# Designing a minibinder for Pseudomonas immunity protein 50

The target, immunity protein 50 from Pseudomonas (possibly one domain of it): MNFPNVMNPQALTTIYGGMPNFLGSDITEVNFRRDEPRLSIKLVTREKAENSPVKWPRNYDAVYIELSFIGSKCIDFSEWGYENVICEISFDVVDEAVAIKIRCVDNSRLKFTCDLVRVESVRHGLTGTP

The starting design, a 66-residue minibinder: SRFSMTVTEEDPFAGDILSLFLFFRPRKGNPEVIEMAERLLERVREEGGSPEIERALEELIEYLKQ

A model of the two together, with the target as the first chain:
Amino acid sequence: MNFPNVMNPQALTTIYGGMPNFLGSDITEVNFRRDEPRLSIKLVTREKAENSPVKWPRNYDAVYIELSFIGSKCIDFSEWGYENVICEISFDVVDEAVAIKIRCVDNSRLKFTCDLVRVESVRHGLTGTP
Amino acid sequence: SRFSMTVTEEDPFAGDILSLFLFFRPRKGNPEVIEMAERLLERVREEGGSPEIERALEELIEYLKQ
């Protein structure tokens, strides 16, 4: 499957046999940079990887994913907390623009638009508590 | 005109829907995006049990074909 608006999709599709759904992931960092411009999200998922890399320990319990949303605009985030587990993602399509709204169980919210997604990194690890 | 869709962890096909919106960027008149949405709708109909998702995809396809 071709992902025309994703750079480096193989970093995820090789591991998951497709794209993971990201719901239930914990957002650990949100970073906005003027260049590109970009909004980057670091998240931790426990979604089981069907094709985990051979180098990963068999007892890994987490996957760390960094995504950048290129051409990001109309950025709003609020109620940012210590643990931001994604429970809901909404899409508003108005003409040719897609606004993405992420809501977490602790009621943190992140909203933005973007042109393109880049998969920056995918790494194994162990989650912190809780 | 506008279209809105929401997915939660409990929804079937959540990953496919997220992929459609995040990675293919739906826009009007794009035949590749329309075809992908139609193929997803066919899978949703074949599996059954997801009438809200079925209706939302029908609405999305109608929106994209305007």

The site combined a strand edge with a hydrophobic patch. Binder residues F3, M5 and V7 paired through backbone hydrogen bonds with the target's V93, F91 and I89. The binder's first helix lay against the target's F22, L23, F91 and I100 and reached its N-terminal segment, while the following loop approached the target's D115.

All structures here were modeled, and every outcome is a prediction drawn from those models rather than a measurement. Swaps always refer to the binder, and each variant was compared with the baseline, the best design up to that point.

## The first helix and the N-terminal strand

G15N+R27N was computed to be strongly favorable and became the baseline. In the first helix, G15 had only grazed the target's N21. Asparagine packed against it and hydrogen-bonded to the target backbone at M19, P20 and F22, a natural use for an amide beside an exposed loop. Binder loop position 27 traded a faint contact with the target's E96 for packing on its M7. Either swap could have supplied the gain.

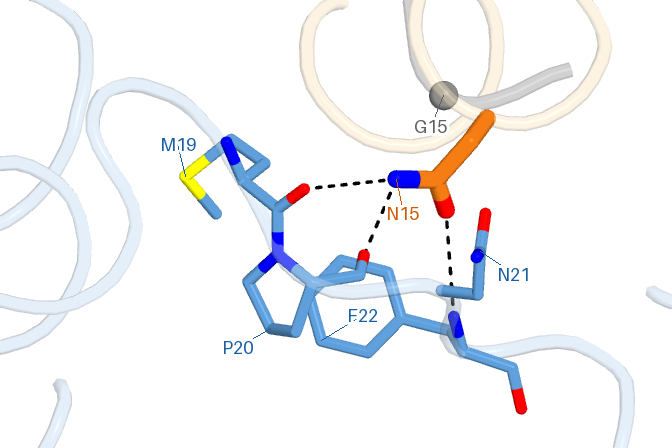
G15N beside the target's M19, P20, N21 and F22, with the old side chain gray, the new one orange and target residues blue. Here and below, any dashes link polar atoms that lie close in one sampled model; the discussion ignores those that don't recur across predictions.

F3D+V33I was computed to be strongly unfavorable, and no reliable complex emerged. The binder's F3 had paired with and packed on the target's V93, and its V33, in the second helix, had touched the target's M7. Aspartate is a poor strand former and put charge beside a nonpolar residue, making it the likelier cause.

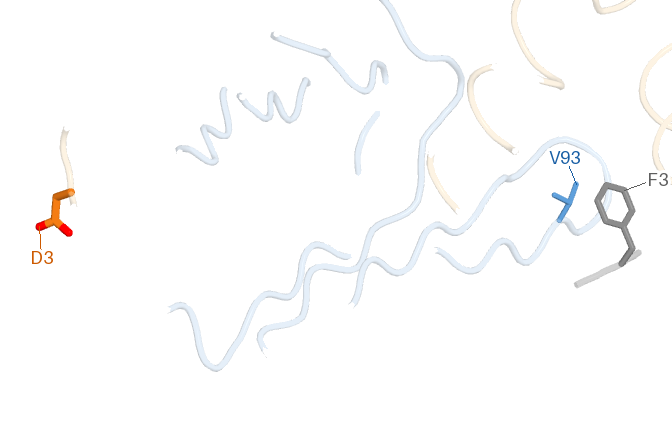
F3D near the target's V93, with the variant laid onto the earlier pose.

For S1G+L20F, the computed effect was also very unfavorable. Glycine kept the terminal backbone bond to the target's D95. In the first helix, L20 had brushed the target's F3, whereas phenylalanine found no lasting partner. The binder also lost M5's packing on target F91 and F23's on target V119, so the helix and strand may have shifted despite new contacts elsewhere.

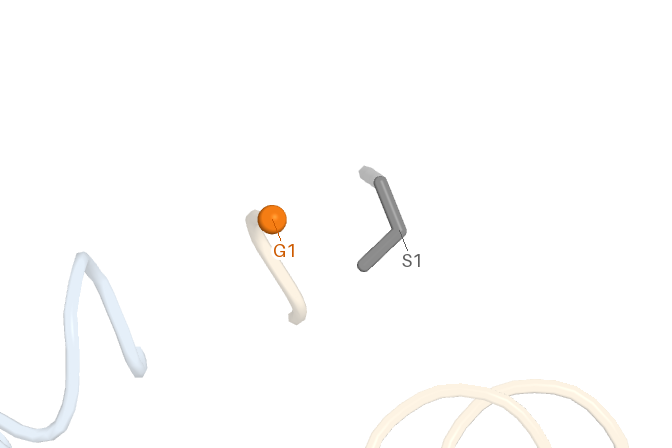
S1G, with the old binder laid onto the new pose and no target residue close enough to draw.

S1H+F3D came out strongly unfavorable, with no dependable docking. The binder's S1 had bonded to the target's D95 and its F3 to V93. A second failure with aspartate at position 3 strengthened the case for a hydrophobic strand residue there, although the swap was never tested alone.

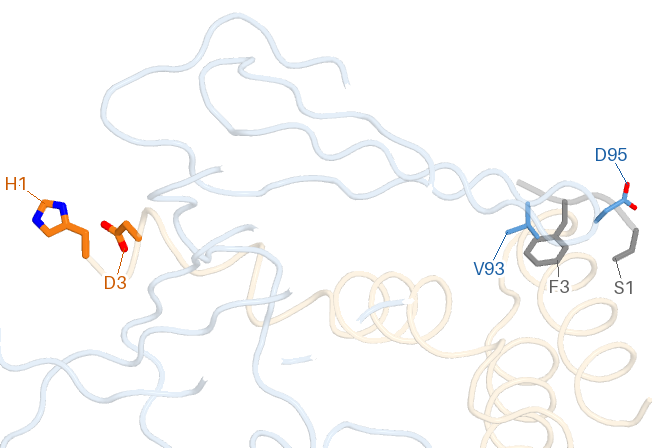
S1H+F3D near the target's V93 and D95, with the variant laid onto the earlier pose.

## The hydrophobic patch and the acidic rim

L22F+Y63R was computed to be highly unfavorable and left the binding mode uncertain. The binder's L22 had nestled against the target's F22 and F91, where a rigid ring may have been too bulky. Y63, in the third helix, had only skimmed the target's E96, but replacing it could have disturbed the binder's own fold.

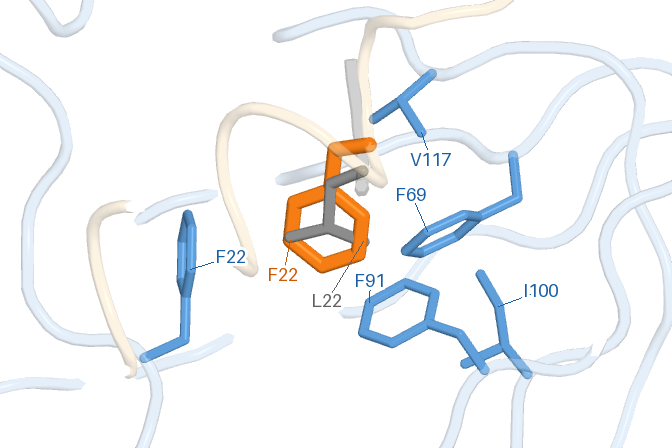
L22F among the target's F22, F69, F91, I100 and V117.

A14I+R25I produced a large unfavorable change in the prediction, without a credible pose. A14, in the first helix, had made little contact with the target's L23. Loop residue R25 had hydrogen-bonded to the backbone of target E96 and D115 and formed a salt bridge with E96. Isoleucine can supply neither interaction with its side chain.

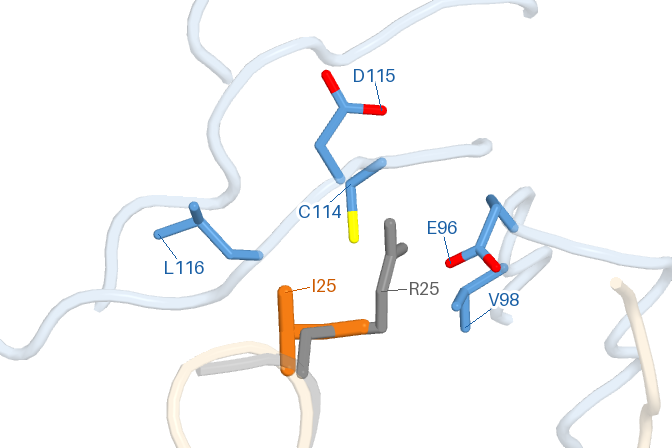
R25I near the target's E96, V98, C114, D115 and L116, with the variant laid onto the earlier pose.

R25H+M36W was likewise computed to be very unfavorable. Histidine, shorter than arginine and mostly neutral, packed on the target's L116 but gave up the bonds to E96 and D115. In the second helix, M36 had covered the target's M1 and F3, while tryptophan held no consistent contact. Both losses probably mattered.

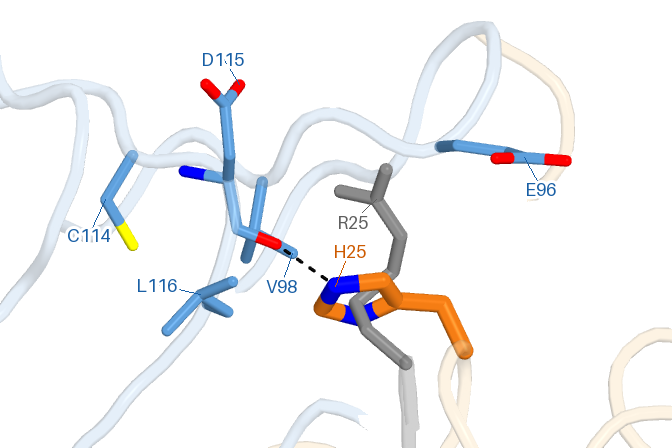
R25H beside the target's E96, V98, C114, D115 and L116.

With T6S+L40G, the computed result was strongly unfavorable and the complex ill defined. Strand residue T6 had packed on the target's E88 and hydrogen-bonded to S90, and L40 had touched the target's M1. Serine retains the hydroxyl but lacks the branching that suits a strand, and glycine may have destabilized the second helix.

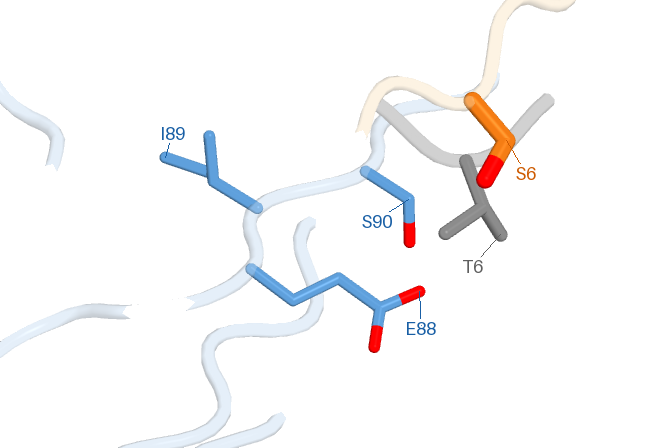
T6S by the target's E88, I89 and S90.

L18F+L22M was computed to be sharply unfavorable, although both first-helix residues stayed on the patch. Position 18 kept the target's I89 and F91 and exchanged L23 for F22. Position 22 moved from the target's F22 and F91 to F69, V98, I100 and V117. Meanwhile, binder F24 left target V98, and binder M36 left target M1 and F3. Reaching further into the patch may have cost the fit around it.

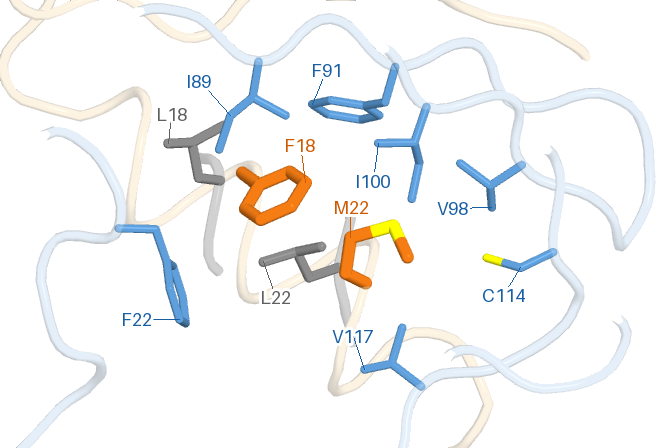
L18F+L22M against the target's F22, I89, F91, V98, I100, C114 and V117.

## The strand edge and its flanking loops

The prediction for R2D+R25E was strongly unfavorable, and the binder found no convincing placement. Strand residue R2 had rested on the target's V94, and R25 had engaged its E96 and D115. Both swaps reversed a charge near acidic target residues, so repulsion is a reasonable explanation.

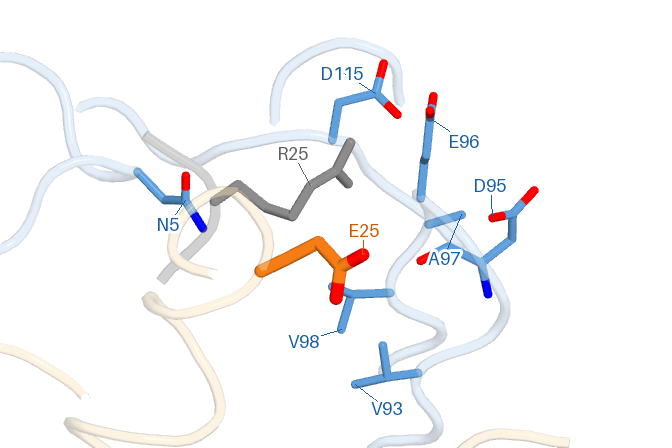
R25E near the target's N5, V93, D95, E96, A97, V98 and D115.

T6R+V7W was computed to be very unfavorable, again without a trustworthy complex. T6 had contacted the target's E88 and S90, and V7 had paired with the backbone of I89. Replacing these compact, branched residues with bulky ones may have disrupted strand pairing, even though arginine might seem a good match for E88.

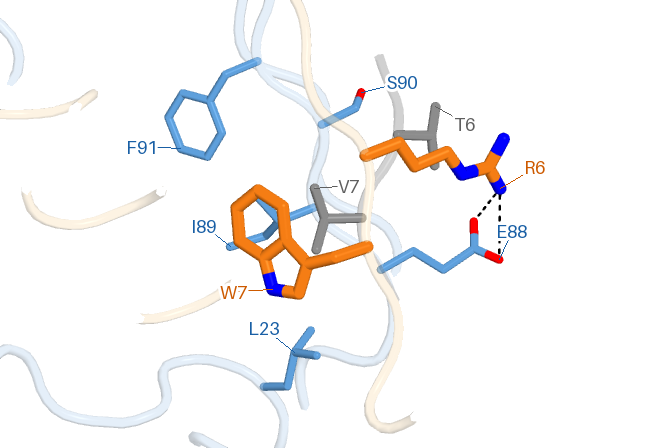
T6R+V7W beside the target's L23, E88, I89, S90 and F91.

E9Q+L40F proved strongly unfavorable in the calculation. Loop residue E9 had lightly touched the target's L23 and C87, and glutamine packed on L23. However, phenylalanine at 40 lost leucine's hold on the target's M1, and binder L18, L22 and F24 parted from target L23, F22 and V98, respectively. New contacts elsewhere apparently did not compensate.

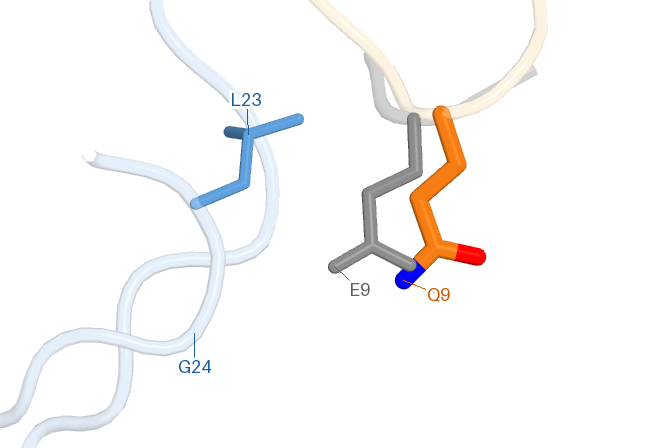
E9Q next to the target's L23 and G24.

## The first helix and its neighbors

F21P+F23I was computed to be highly unfavorable, with no well-supported pose. The binder's F21 had packed on the target's F91, and its F23 had spanned the target's P9, M19, V117 and V119. Proline probably distorted the helix, and isoleucine offered less surface for that broad hydrophobic contact.

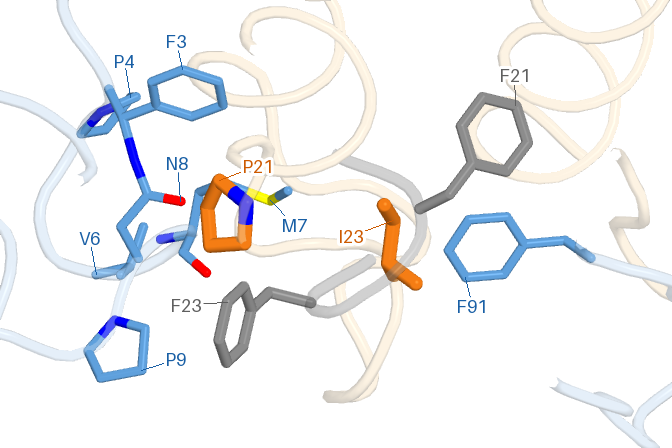
F21P+F23I near the target's F3, P4, V6, M7, N8, P9 and F91, with the variant laid onto the earlier pose.

M5F+L18I was computed to be favorable and was carried forward as the baseline. Phenylalanine kept methionine's backbone pairing and packing with the target's F91, now offering one aromatic ring to another. Isoleucine retained the target's L23, I89 and F91 and added F22. Binder R25 also gained packing on target V98, though binder M36 lost target F3. A closer hydrophobic fit seems likely, but neither swap was isolated.

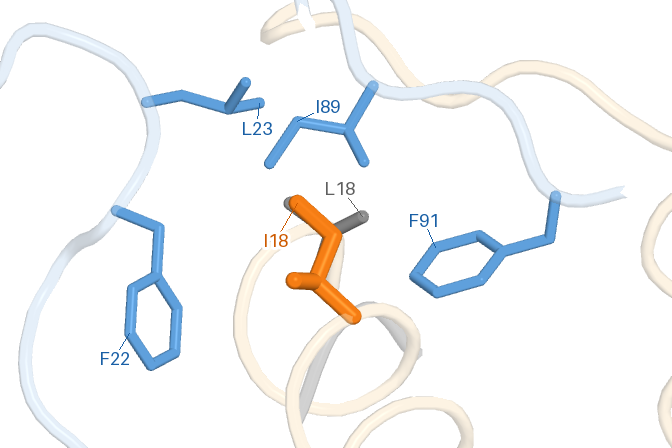
L18I against the target's F22, L23, I89 and F91.

Against this baseline, I18F+R25H was computed to be strongly unfavorable and yielded no reliable docking. I18 had fitted among the target's F22, L23, I89 and F91, while R25 had bonded to the backbone of E96, C114 and D115. Both replacements had appeared in earlier unfavorable variants, consistent with crowding at 18 and too little reach at 25.

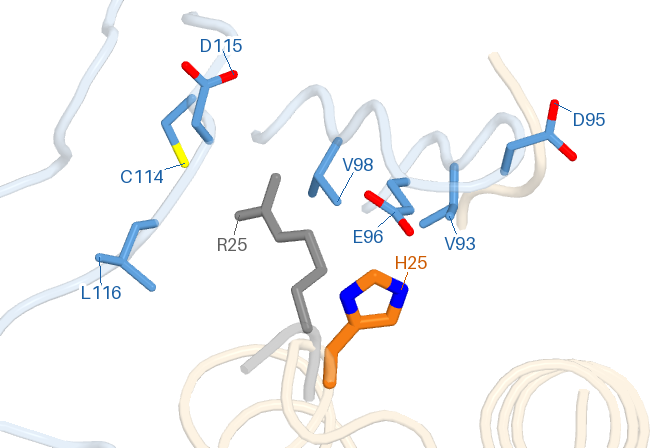
R25H near the target's V93, D95, E96, V98, C114, D115 and L116, with the variant laid onto the earlier pose.

I18N+R25F also had a large unfavorable computed effect, leaving the pose unresolved. It put a polar amide where I18 had met the hydrophobic patch and a nonpolar ring where R25 had made hydrogen bonds. Either mismatch could account for the result.

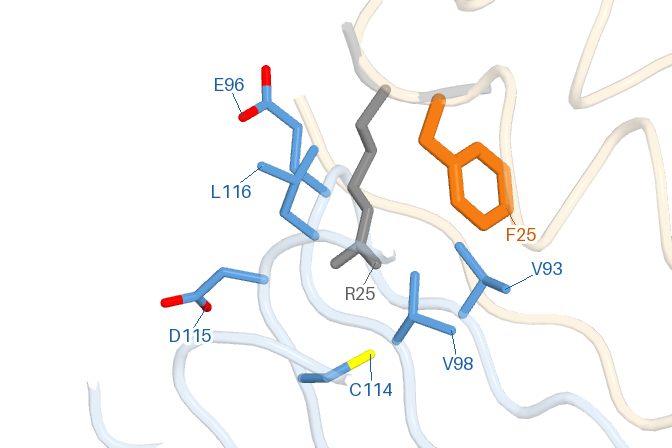
R25F near the target's V93, E96, V98, C114, D115 and L116, with the variant laid onto the earlier pose.

For F5I+F24L, the prediction was very unfavorable. Isoleucine preserved the pairing and packing with the target's F91. At the end of the first helix, though, F24 had packed on the target's V98, and leucine merely brushed its N5. The binder's S1 and R2 also lost their contacts with target D95 and V94 as R2 paired with V93. The smaller side chains may have loosened the fit.

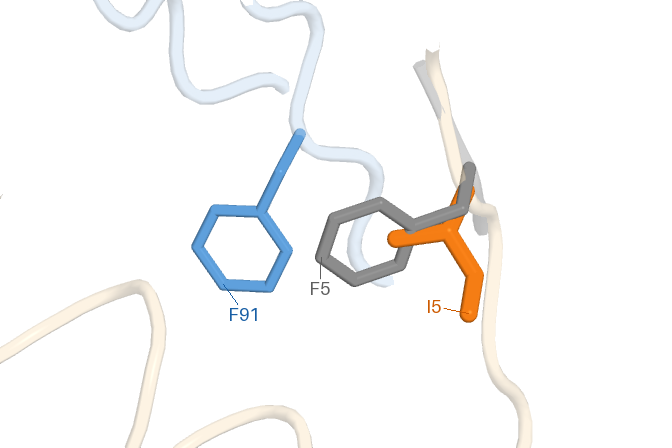
F5I beside the target's F91.

## The edges of the interface

N15G+D16E was computed to be roughly neutral, and the baseline stayed. Glycine gave up asparagine's hydrogen bond to the target's F22 backbone and most of its contact with N21. Glutamate lost aspartate's packing on the target's M1. These contacts therefore looked dispensable here, which cautions against crediting the earlier gain to G15N alone.

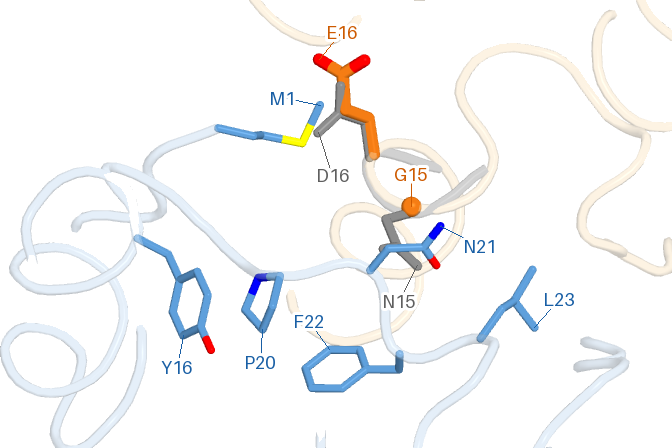
N15G+D16E near the target's M1, Y16, P20, N21, F22 and L23.

S1T+R2I was computed to be unfavorable. Position 1 exchanged backbone bonds to the target's D95 for packing on V94, and position 2 went from packing on V94 to pairing with V93. Binder R25 also lost its bond to target C114 and its packing on D115. The rearranged terminus, stripped of a positive charge, may have suited this acidic region less well.

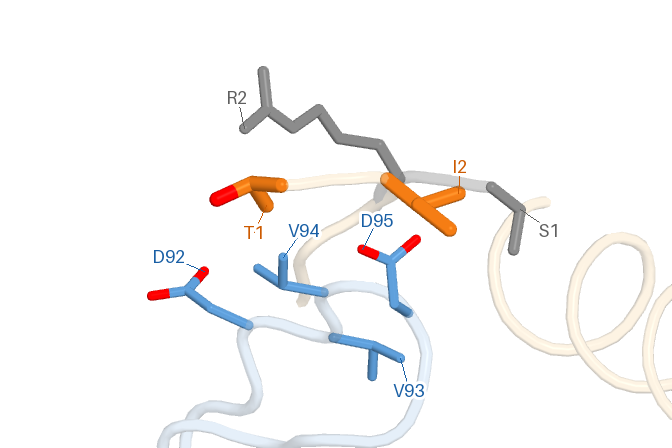
S1T+R2I beside the target's D92, V93, V94 and D95, with the old binder laid onto the new pose.

## What the target wants

The best design carried M5F+G15N+L18I+R27N. It was computed to be far more favorable than the start, with a confidently modeled interface.

Its sequence: SRFSFTVTEEDPFANDIISLFLFFRPNKGNPEVIEMAERLLERVREEGGSPEIERALEELIEYLKQ

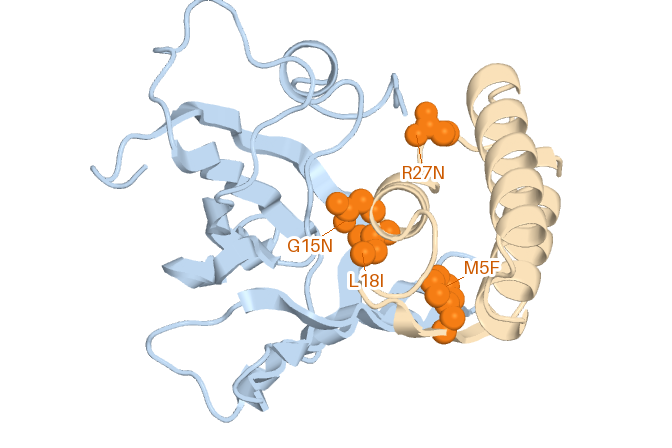
The final complex, with the target pale blue, the binder pale orange and side chains that differ from the start shown as orange spheres.

Because swaps came in pairs, preferences at single positions remain inferences. The predictions favor a binder strand paired with the target's I89, F91 and V93, with hydrophobic F3 and F5 and compact, branched T6 and V7. On the first helix, they favor medium-sized aliphatic residues at 18 and 22 and phenylalanines at 21, 23 and 24, together covering the target's F22, L23, F91, V98, V117 and V119.

At binder position 25, they favor arginine, whose long, positive side chain can reach the target backbone around E96, C114 and D115. Every variant replacing it was computed to be strongly unfavorable. Binder M36 and L40 are worth keeping against the target's M1, as is N27, which ended up hydrogen-bonded to the target's N5. Positions 15 and 16 appeared more tolerant.

The predictions argue against acidic residues at binder positions 2, 3 and 25, bulky swaps at 6 and 7, aromatic rings at 18, 22, 36 and 40, and helix breakers at 21 and 40.